Designing an antibody Fv against Ormenosvirus Gp85

Our target is Gp85, a protein from Ormenosvirus, and the sequence we work with may be just one domain of it. The site is a patch of strands, loops and helices that mixes polar, charged and hydrophobic side chains.

Here is the target: MVFQHGDVYHYQQYKGFINWVGKEYITLCIRQTLKEDRLQLDSKSKYVQVNVCIFPQNWDKLIKSNETLSDIFP

And here is the starting antibody: VH: QVQLVQSGAEVKKPGASVKVSCKASGYTFTDYDINWVRQAPGQGLEWMGLIMFELGQKNYAQKLQGRVTMTTDTSTSTAYMELRSLRSDDTAVYYCARYDIGGTLAYWGQGTLVTVSS VL: DIQMTQSPSSLSASVGDRVTITCKASQNTYKDLGWYQQKPGKAPKRLIYSASNLDSGVPSRFSGSGSGTEFTLTISNLQPEDFATYYCQQEYDFTTTFGQGTKLEIK

Folding the sequences together gives this model.
Amino acid sequence: MVFQHGDVYHYQQYKGFINWVGKEYITLCIRQTLKEDRLQLDSKSKYVQVNVCIFPQNWDKLIKSNETLSDIFP
Amino acid sequence: QVQLVQSGAEVKKPGASVKVSCKASGYTFTDYDINWVRQAPGQGLEWMGLIMFELGQKNYAQKLQGRVTMTTDTSTSTAYMELRSLRSDDTAVYYCARYDIGGTLAYWGQGTLVTVSS
Amino acid sequence: DIQMTQSPSSLSASVGDRVTITCKASQNTYKDLGWYQQKPGKAPKRLIYSASNLDSGVPSRFSGSGSGTEFTLTISNLQPEDFATYYCQQEYDFTTTFGQGTKLEIK
């Protein structure tokens, strides 16, 4: 299975995008919100995210969506 | 195949507590979140909250904060909802329901009537 | 929190009619919308997930459409068993919100 950053999947009740691809697991970002202005000044990202780690034994439970990242988050 | 079976009806007095159980079968209990939803007689559906297994968190409806506790026993695949300081307007049918695709509720328990009267 | 508003709150119709129920969200949540049917004394039954996908065993006379903040459930060729209460539902920020319901009664 080949994962690419930004691709949208369903996992159980969640829908999100591939946020990180590693040797031992991937992360699916299921929520993304804009940080308060003061937090953005000292951060590599302007967003606060909720990520789910998905290990290889569960990769067959991922269902790819044809939606884009902008279709699911602002 | 997926089944949610709830505990029986209860009659309570104002000020008491009630704990409703929901036993799940036909799937891996911790793979999907259990929601609690209630419905007062003649009224619509009111979401009460959930336990999020993957995230390890609980989220309760704002109006019920401080009065509700949701727990699970994974060894018996059972979810529990406890509502404290009962009032007459807590009279309702209480449902457990499991999340499915898109955050919709595909599977529901049969409902548990809780009557609060003096 | 998302507010879900259904219209109408109730309607009367005859067997064979076509009816439309509308659900509006207070803001775009980018989450799927569900439709549920409930008969007296019974738990709700999911009819539609992801706005337009019929659940298994749901007759094709049911259809859903819409995106963003406005969604519709359409029931064509009404049958006696379709007289029930209908709810829409969305999830946002791990919080579920239902519409207030639409009671469909026989005329």

Every structure and binding effect we discuss is computed, and none comes from an experiment. Antibody residues carry H: or L: for the heavy or light chain, and target residues have no prefix. Numbering runs sequentially along each chain and follows no antibody scheme.

At the start, H:Asp31 makes a salt bridge with Lys61 and a backbone hydrogen bond to Gln12, against which H:Tyr32 rests. H:Asp33 and H:Tyr99 meet Gln13, H:Ile101 touches His10, H:Glu54 lies against Tyr14 and Val52, and H:Leu55 against Val50. In the light chain, L:Tyr30 contacts Asp71 and L:Phe94 contacts Ile30, while L:Asp32 and L:Asp93 pair with Lys15 and Arg31, respectively. We compare each variant with the parent sequence, meaning the best design so far.

1. We begin in CDR-H3 with H:D100G, which is predicted to be neutral. The aspartate only grazes Gln13, and glycine only grazes Gln12 and Gln13, so little changes at the interface. We keep the parent sequence.

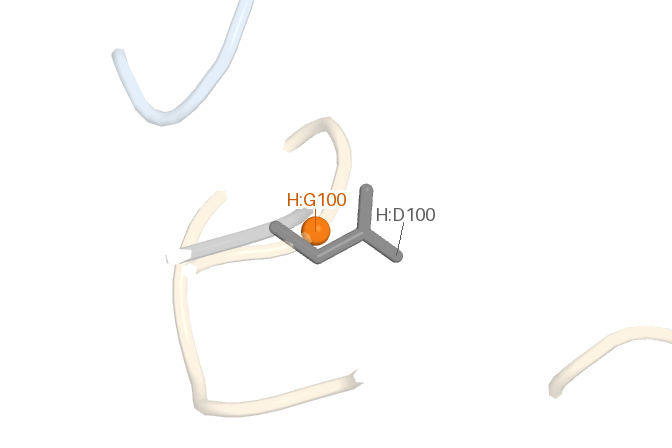
The H:D100G site, with the old side chain in gray and the new residue in orange; target residues, blue in close-ups, are too distant to appear here. Dashes in these pictures mark polar contacts in a single prediction; a bond that most other predictions lack is treated as absent in the text.

2. L:D93L, in CDR-L3, is expected to leave affinity about the same. The salt bridge to Arg31 gives way to leucine packing against that arginine, and one contact may compensate for the other. The mutation is not kept.

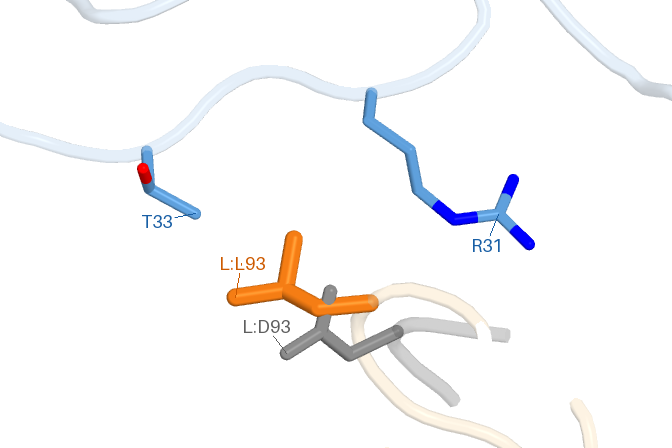
L:D93L with target residues Arg31 and Thr33.

3. In CDR-H1, H:D31F is predicted to be neutral. Phenylalanine gives up the Lys61 salt bridge but keeps the backbone hydrogen bond and lies against Tyr11, Gln12 and Lys61. Elsewhere, H:Glu54 gains a hydrogen bond to Gln12 and H:Leu55 leaves Val50. The exchanges appear to cancel, and the aspartate stays.

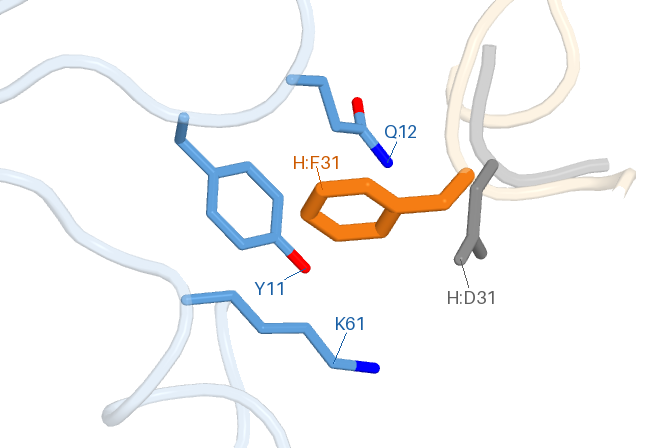
H:D31F beside Tyr11, Gln12 and Lys61 of the target.

4. At the same position, H:D31N is predicted to impair binding. The model cannot place this variant reliably, so we have no new contacts to read. Asparagine lacks both aspartate's charge for Lys61 and phenylalanine's broad surface, which suggests the position needs one or the other. We discard it.

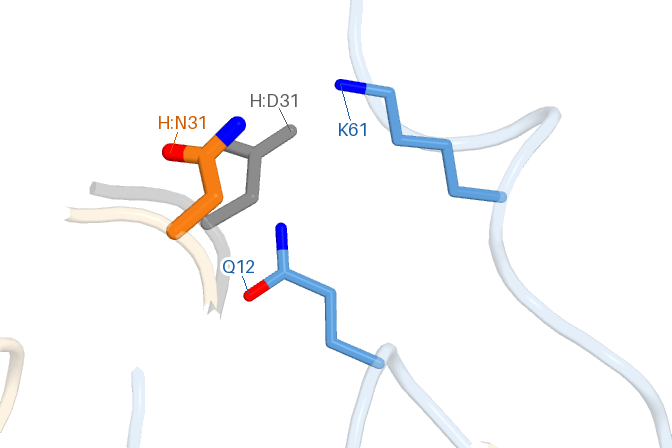
H:D31N with the target's Gln12 and Lys61.

5. Next door, H:Y32H is expected to reduce affinity. Tyrosine rests against Gln12, whereas the histidine variant has no dependable modelled position. A smaller, more polar ring may cover the glutamine less well. We retain tyrosine.

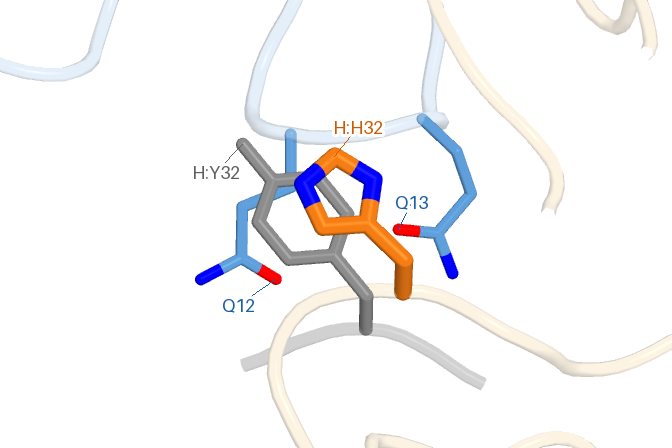
H:Y32H near target residues Gln12 and Gln13.

6. Back in CDR-H3, H:D100E is predicted to destabilize the complex. The aspartate hardly reaches Gln13, and the variant's geometry is uncertain, so contacts do not explain the loss. Perhaps the loop accommodates a longer acidic side chain poorly. The parent sequence stands.

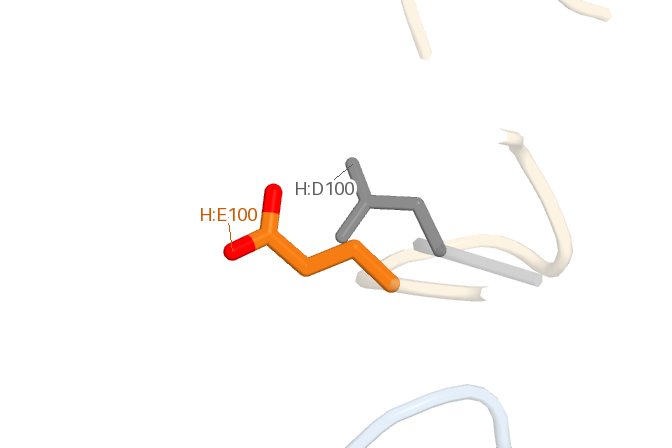
H:D100E, with no target residue near enough to draw.

7. For H:Y99E, in the same loop, the prediction is essentially unchanged binding. Glutamate lies against Gln13 as tyrosine does, so in this background the contact does not seem to require a ring. We leave tyrosine in place.

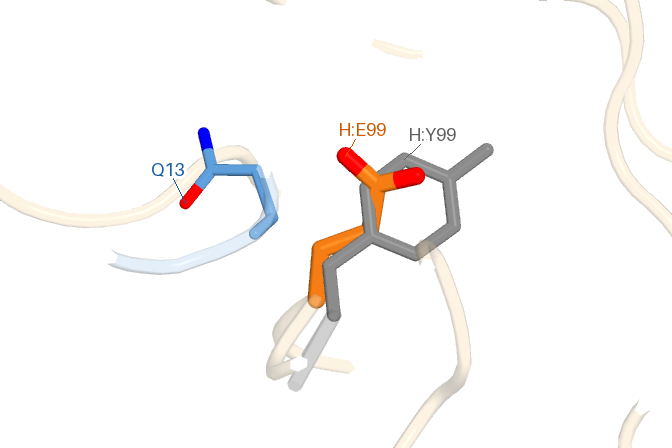
H:Y99E and the target's Gln13.

8. Moving to CDR-L1, L:Y30L is predicted to improve binding. Tyrosine sits against Asp71, while leucine meets Ile72 and Pro74 at the end of the target chain. These are natural neighbors for an aliphatic side chain, although the gain could also come from removing the tyrosine. This variant becomes the parent sequence.

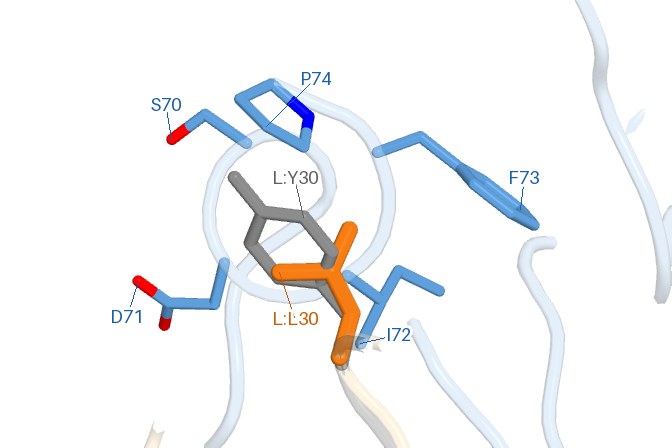
L:Y30L alongside the target segment from Ser70 to Pro74.

9. L:D32M, also in CDR-L1, is predicted to be deleterious. The aspartate pairs with Lys15, though it also sits near the like charge of Glu67. No reliable arrangement emerges with methionine, but we can infer that the salt bridge is worth more than relief from that repulsion. The aspartate stays.

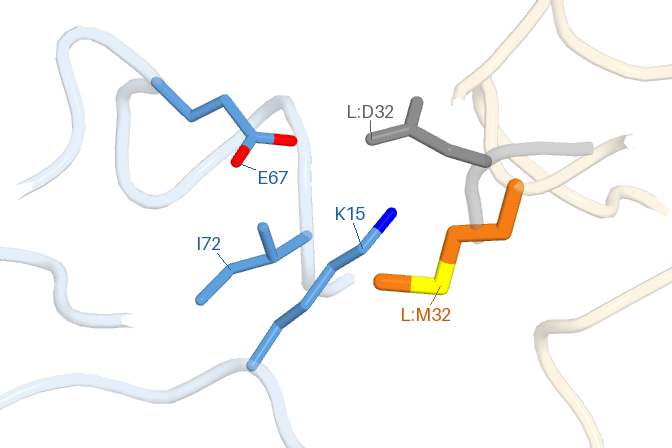
L:D32M with target residues Lys15, Glu67 and Ile72.

10. Made on the current parent sequence, L:D93L is predicted to diminish binding. Here the aspartate only brushes Arg31, and the variant cannot be placed with confidence. The contacts do not tell us why a previously neutral mutation now carries a cost, and we set it aside.

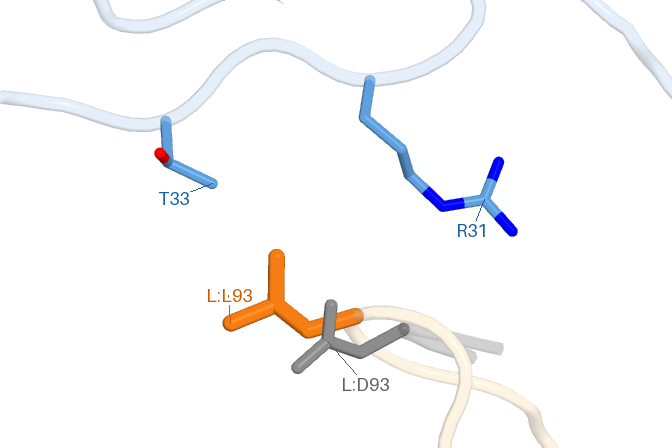
L:D93L in the L:Leu30 background, with the target's Arg31 and Thr33.

11. H:Y32R, in CDR-H1, is expected to reduce affinity. It replaces the ring against Gln12 with a flexible, charged chain, and the resulting complex is poorly defined. Taken with histidine, this suggests that tyrosine's broad ring suits the spot, so it remains.

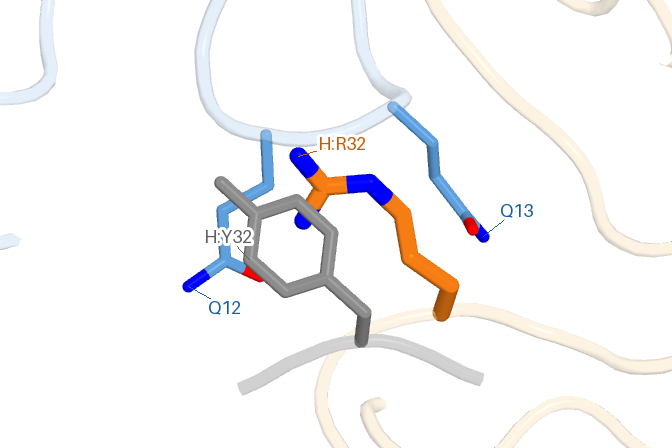
H:Y32R beside Gln12 and Gln13 of the target.

12. In CDR-H3, H:G103E is expected to enhance affinity. Glycine offers a backbone-to-backbone hydrogen bond with Gln13. Glutamate keeps it, adds packing against Gln13 and forms a salt bridge with Arg31. Meanwhile, H:Asp31 recovers its backbone hydrogen bond to Gln12, H:Asp33 settles against Gln13, and L:Asp32 no longer sits close to Glu67. Adding a complementary charge while preserving the backbone pairing is a plausible source of the gain. We carry this mutation forward.

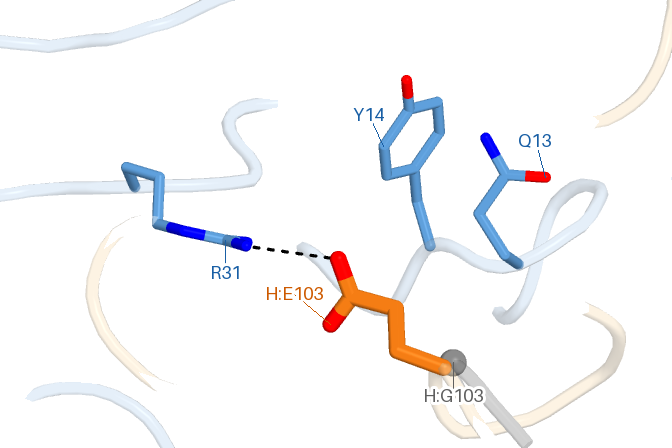
H:G103E with target residues Gln13, Tyr14 and Arg31.

13. L:L30V is predicted to be neutral. Leucine touches Pro74, while the shorter valine makes no persistent target contact, and neighboring L:Lys31 gains a backbone hydrogen bond to Lys15. Either that bond compensates or the packing contributes little. We keep leucine.

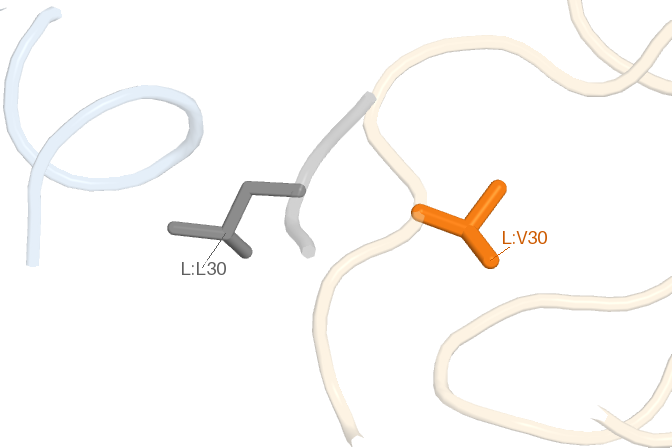
L:L30V, with the old binder superimposed on the new pose and no target residue close enough to show.

14. In CDR-H2, H:E54P is predicted to destabilize the complex severely. Glutamate lies against Tyr14 and Val52, whereas proline holds no stable contact. H:Leu55 also leaves Val50, H:Asp33 loses its packing against Gln13, and H:Asp31 trades its hydrogen bond to Gln12 for packing. Proline restricts the backbone, so it may reshape this loop and disturb the one beside it. We reject the variant.

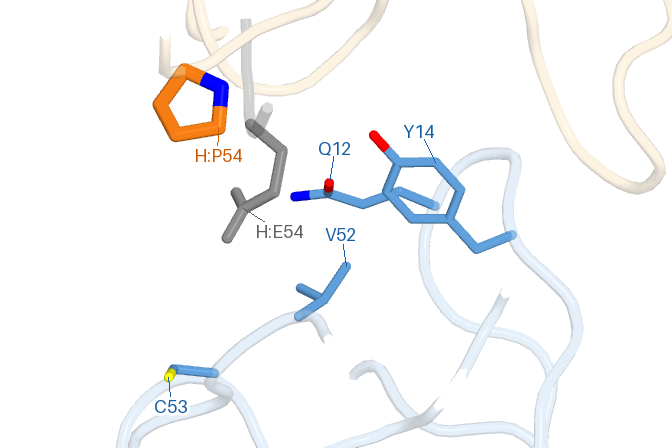
H:E54P with the target's Gln12, Tyr14, Val52 and Cys53.

15. With L:L30W, we expect about the same affinity. Tryptophan extends the contact from Pro74 alone to Ile72, Phe73 and Pro74, and H:Gly102 gains a main-chain hydrogen bond with Gln13. A broader contact, then, need not mean better predicted binding. Leucine stays.

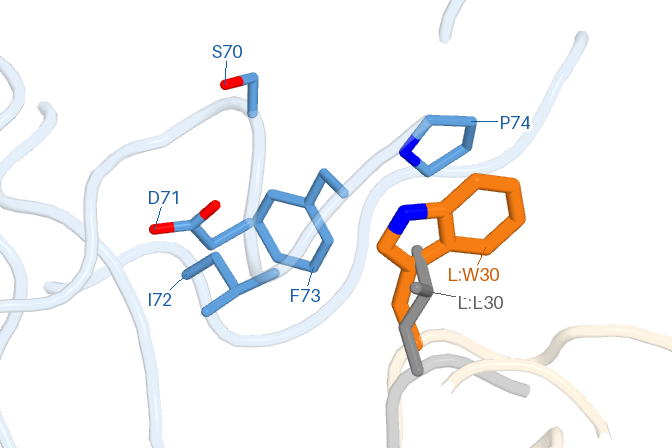
L:L30W alongside target residues Ser70 through Pro74.

16. L:F94Q, in CDR-L3, is predicted to impair binding. In this parent sequence the ring lies against Arg31, which glutamine scarcely reaches. H:Asp31 also loses its salt bridge and hydrogen bond, now simply resting on Gln12, and H:Asp33 loses its packing against Gln13. An aromatic face suits arginine and may help seat the whole antibody. We keep phenylalanine.

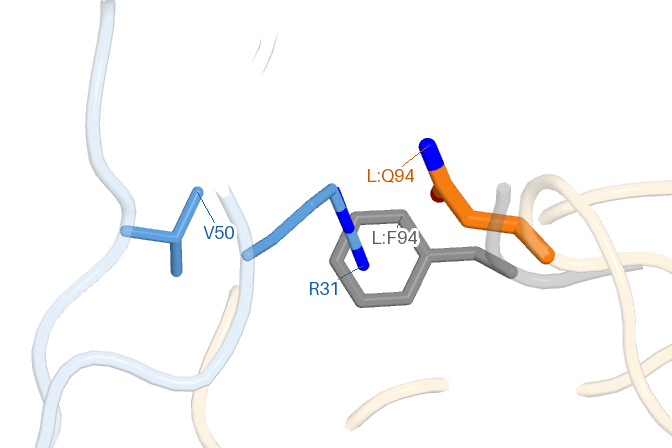
L:F94Q with Arg31 and Val50 of the target.

17. We return to H:D100G, which on this parent sequence is predicted to boost binding. Both residues merely skim Gln12 and Gln13, but H:Asp33 and H:Gly102 gain backbone hydrogen bonds with Gln13, and L:Leu30 reaches Ile72. Glycine's flexibility may let CDR-H3 settle more closely. Since the same mutation is neutral in the starting design, the benefit seems to depend on L:Leu30, H:Glu103 or both. This variant becomes the parent sequence.

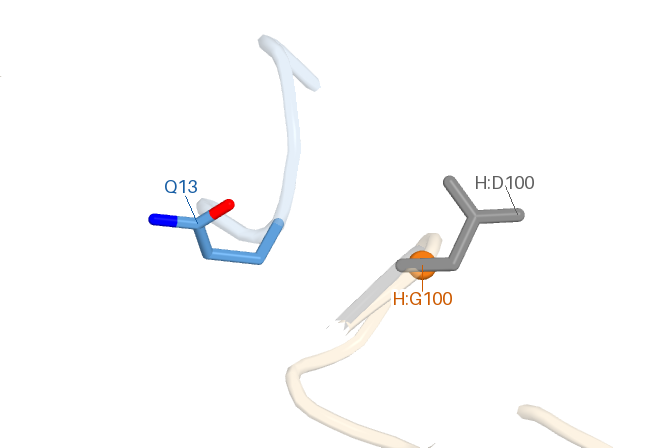
H:D100G near the target's Gln13.

18. One residue earlier, H:Y99M is predicted to diminish binding. Methionine contacts Gln13 as tyrosine does, but the main-chain hydrogen bond between H:Gly102 and Gln13 disappears. Given that glutamate is tolerated in the starting design, the cost may lie in this loop's geometry more than in a strict need for a ring. Tyrosine remains.

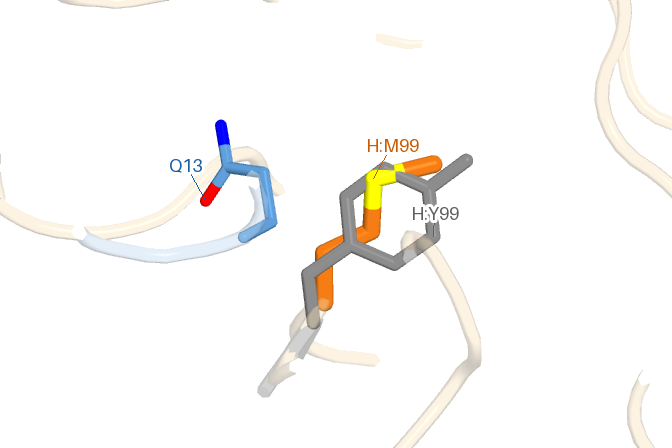
H:Y99M with target residue Gln13.

The best design is therefore variant 17, which combines L:Y30L, H:G103E and H:D100G. Together they are expected to enhance affinity greatly over the start, although confidence in the modelled interface is only moderate.

Here is its sequence: VH: QVQLVQSGAEVKKPGASVKVSCKASGYTFTDYDINWVRQAPGQGLEWMGLIMFELGQKNYAQKLQGRVTMTTDTSTSTAYMELRSLRSDDTAVYYCARYGIGETLAYWGQGTLVTVSS VL: DIQMTQSPSSLSASVGDRVTITCKASQNTLKDLGWYQQKPGKAPKRLIYSASNLDSGVPSRFSGSGSGTEFTLTISNLQPEDFATYYCQQEYDFTTTFGQGTKLEIK

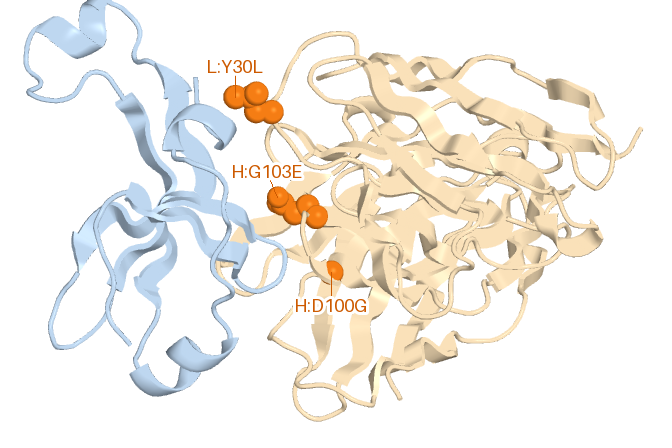
The whole final complex, with the target in pale blue, the binder in pale orange and the side chains that differ from the start as orange spheres.

So what does this target want from a binder? The predictions favor a heavy chain fitted closely around Gln12 and Gln13. That means tyrosine at H:32 against Gln12, with H:Asp33, H:Tyr99 and the backbone of H:Gly102 and H:Glu103 engaging Gln13. Glycine at H:100 helps once the other two mutations are present. At H:31, either an acid for Lys61 or a broad aromatic surface serves.

The predictions also favor acids facing the target's basic residues: L:Asp32 for Lys15, and H:Glu103 for Arg31, which also pairs with L:Glu91 and lies against the ring of L:Phe94. H:Glu54 and H:Leu55 cover the patch formed by Tyr14, Val50 and Val52. Position L:30 is more forgiving, with leucine preferred to tyrosine, and valine or tryptophan doing about as well as leucine.

Above all, the predictions argue against proline at H:54. They also disfavor asparagine at H:31, histidine or arginine at H:32, methionine at H:99 or L:32, glutamate at H:100 and glutamine at L:94. Leucine at L:93 is tolerated in one background and costly in another, so a neutral mutation is worth testing again whenever the parent sequence changes.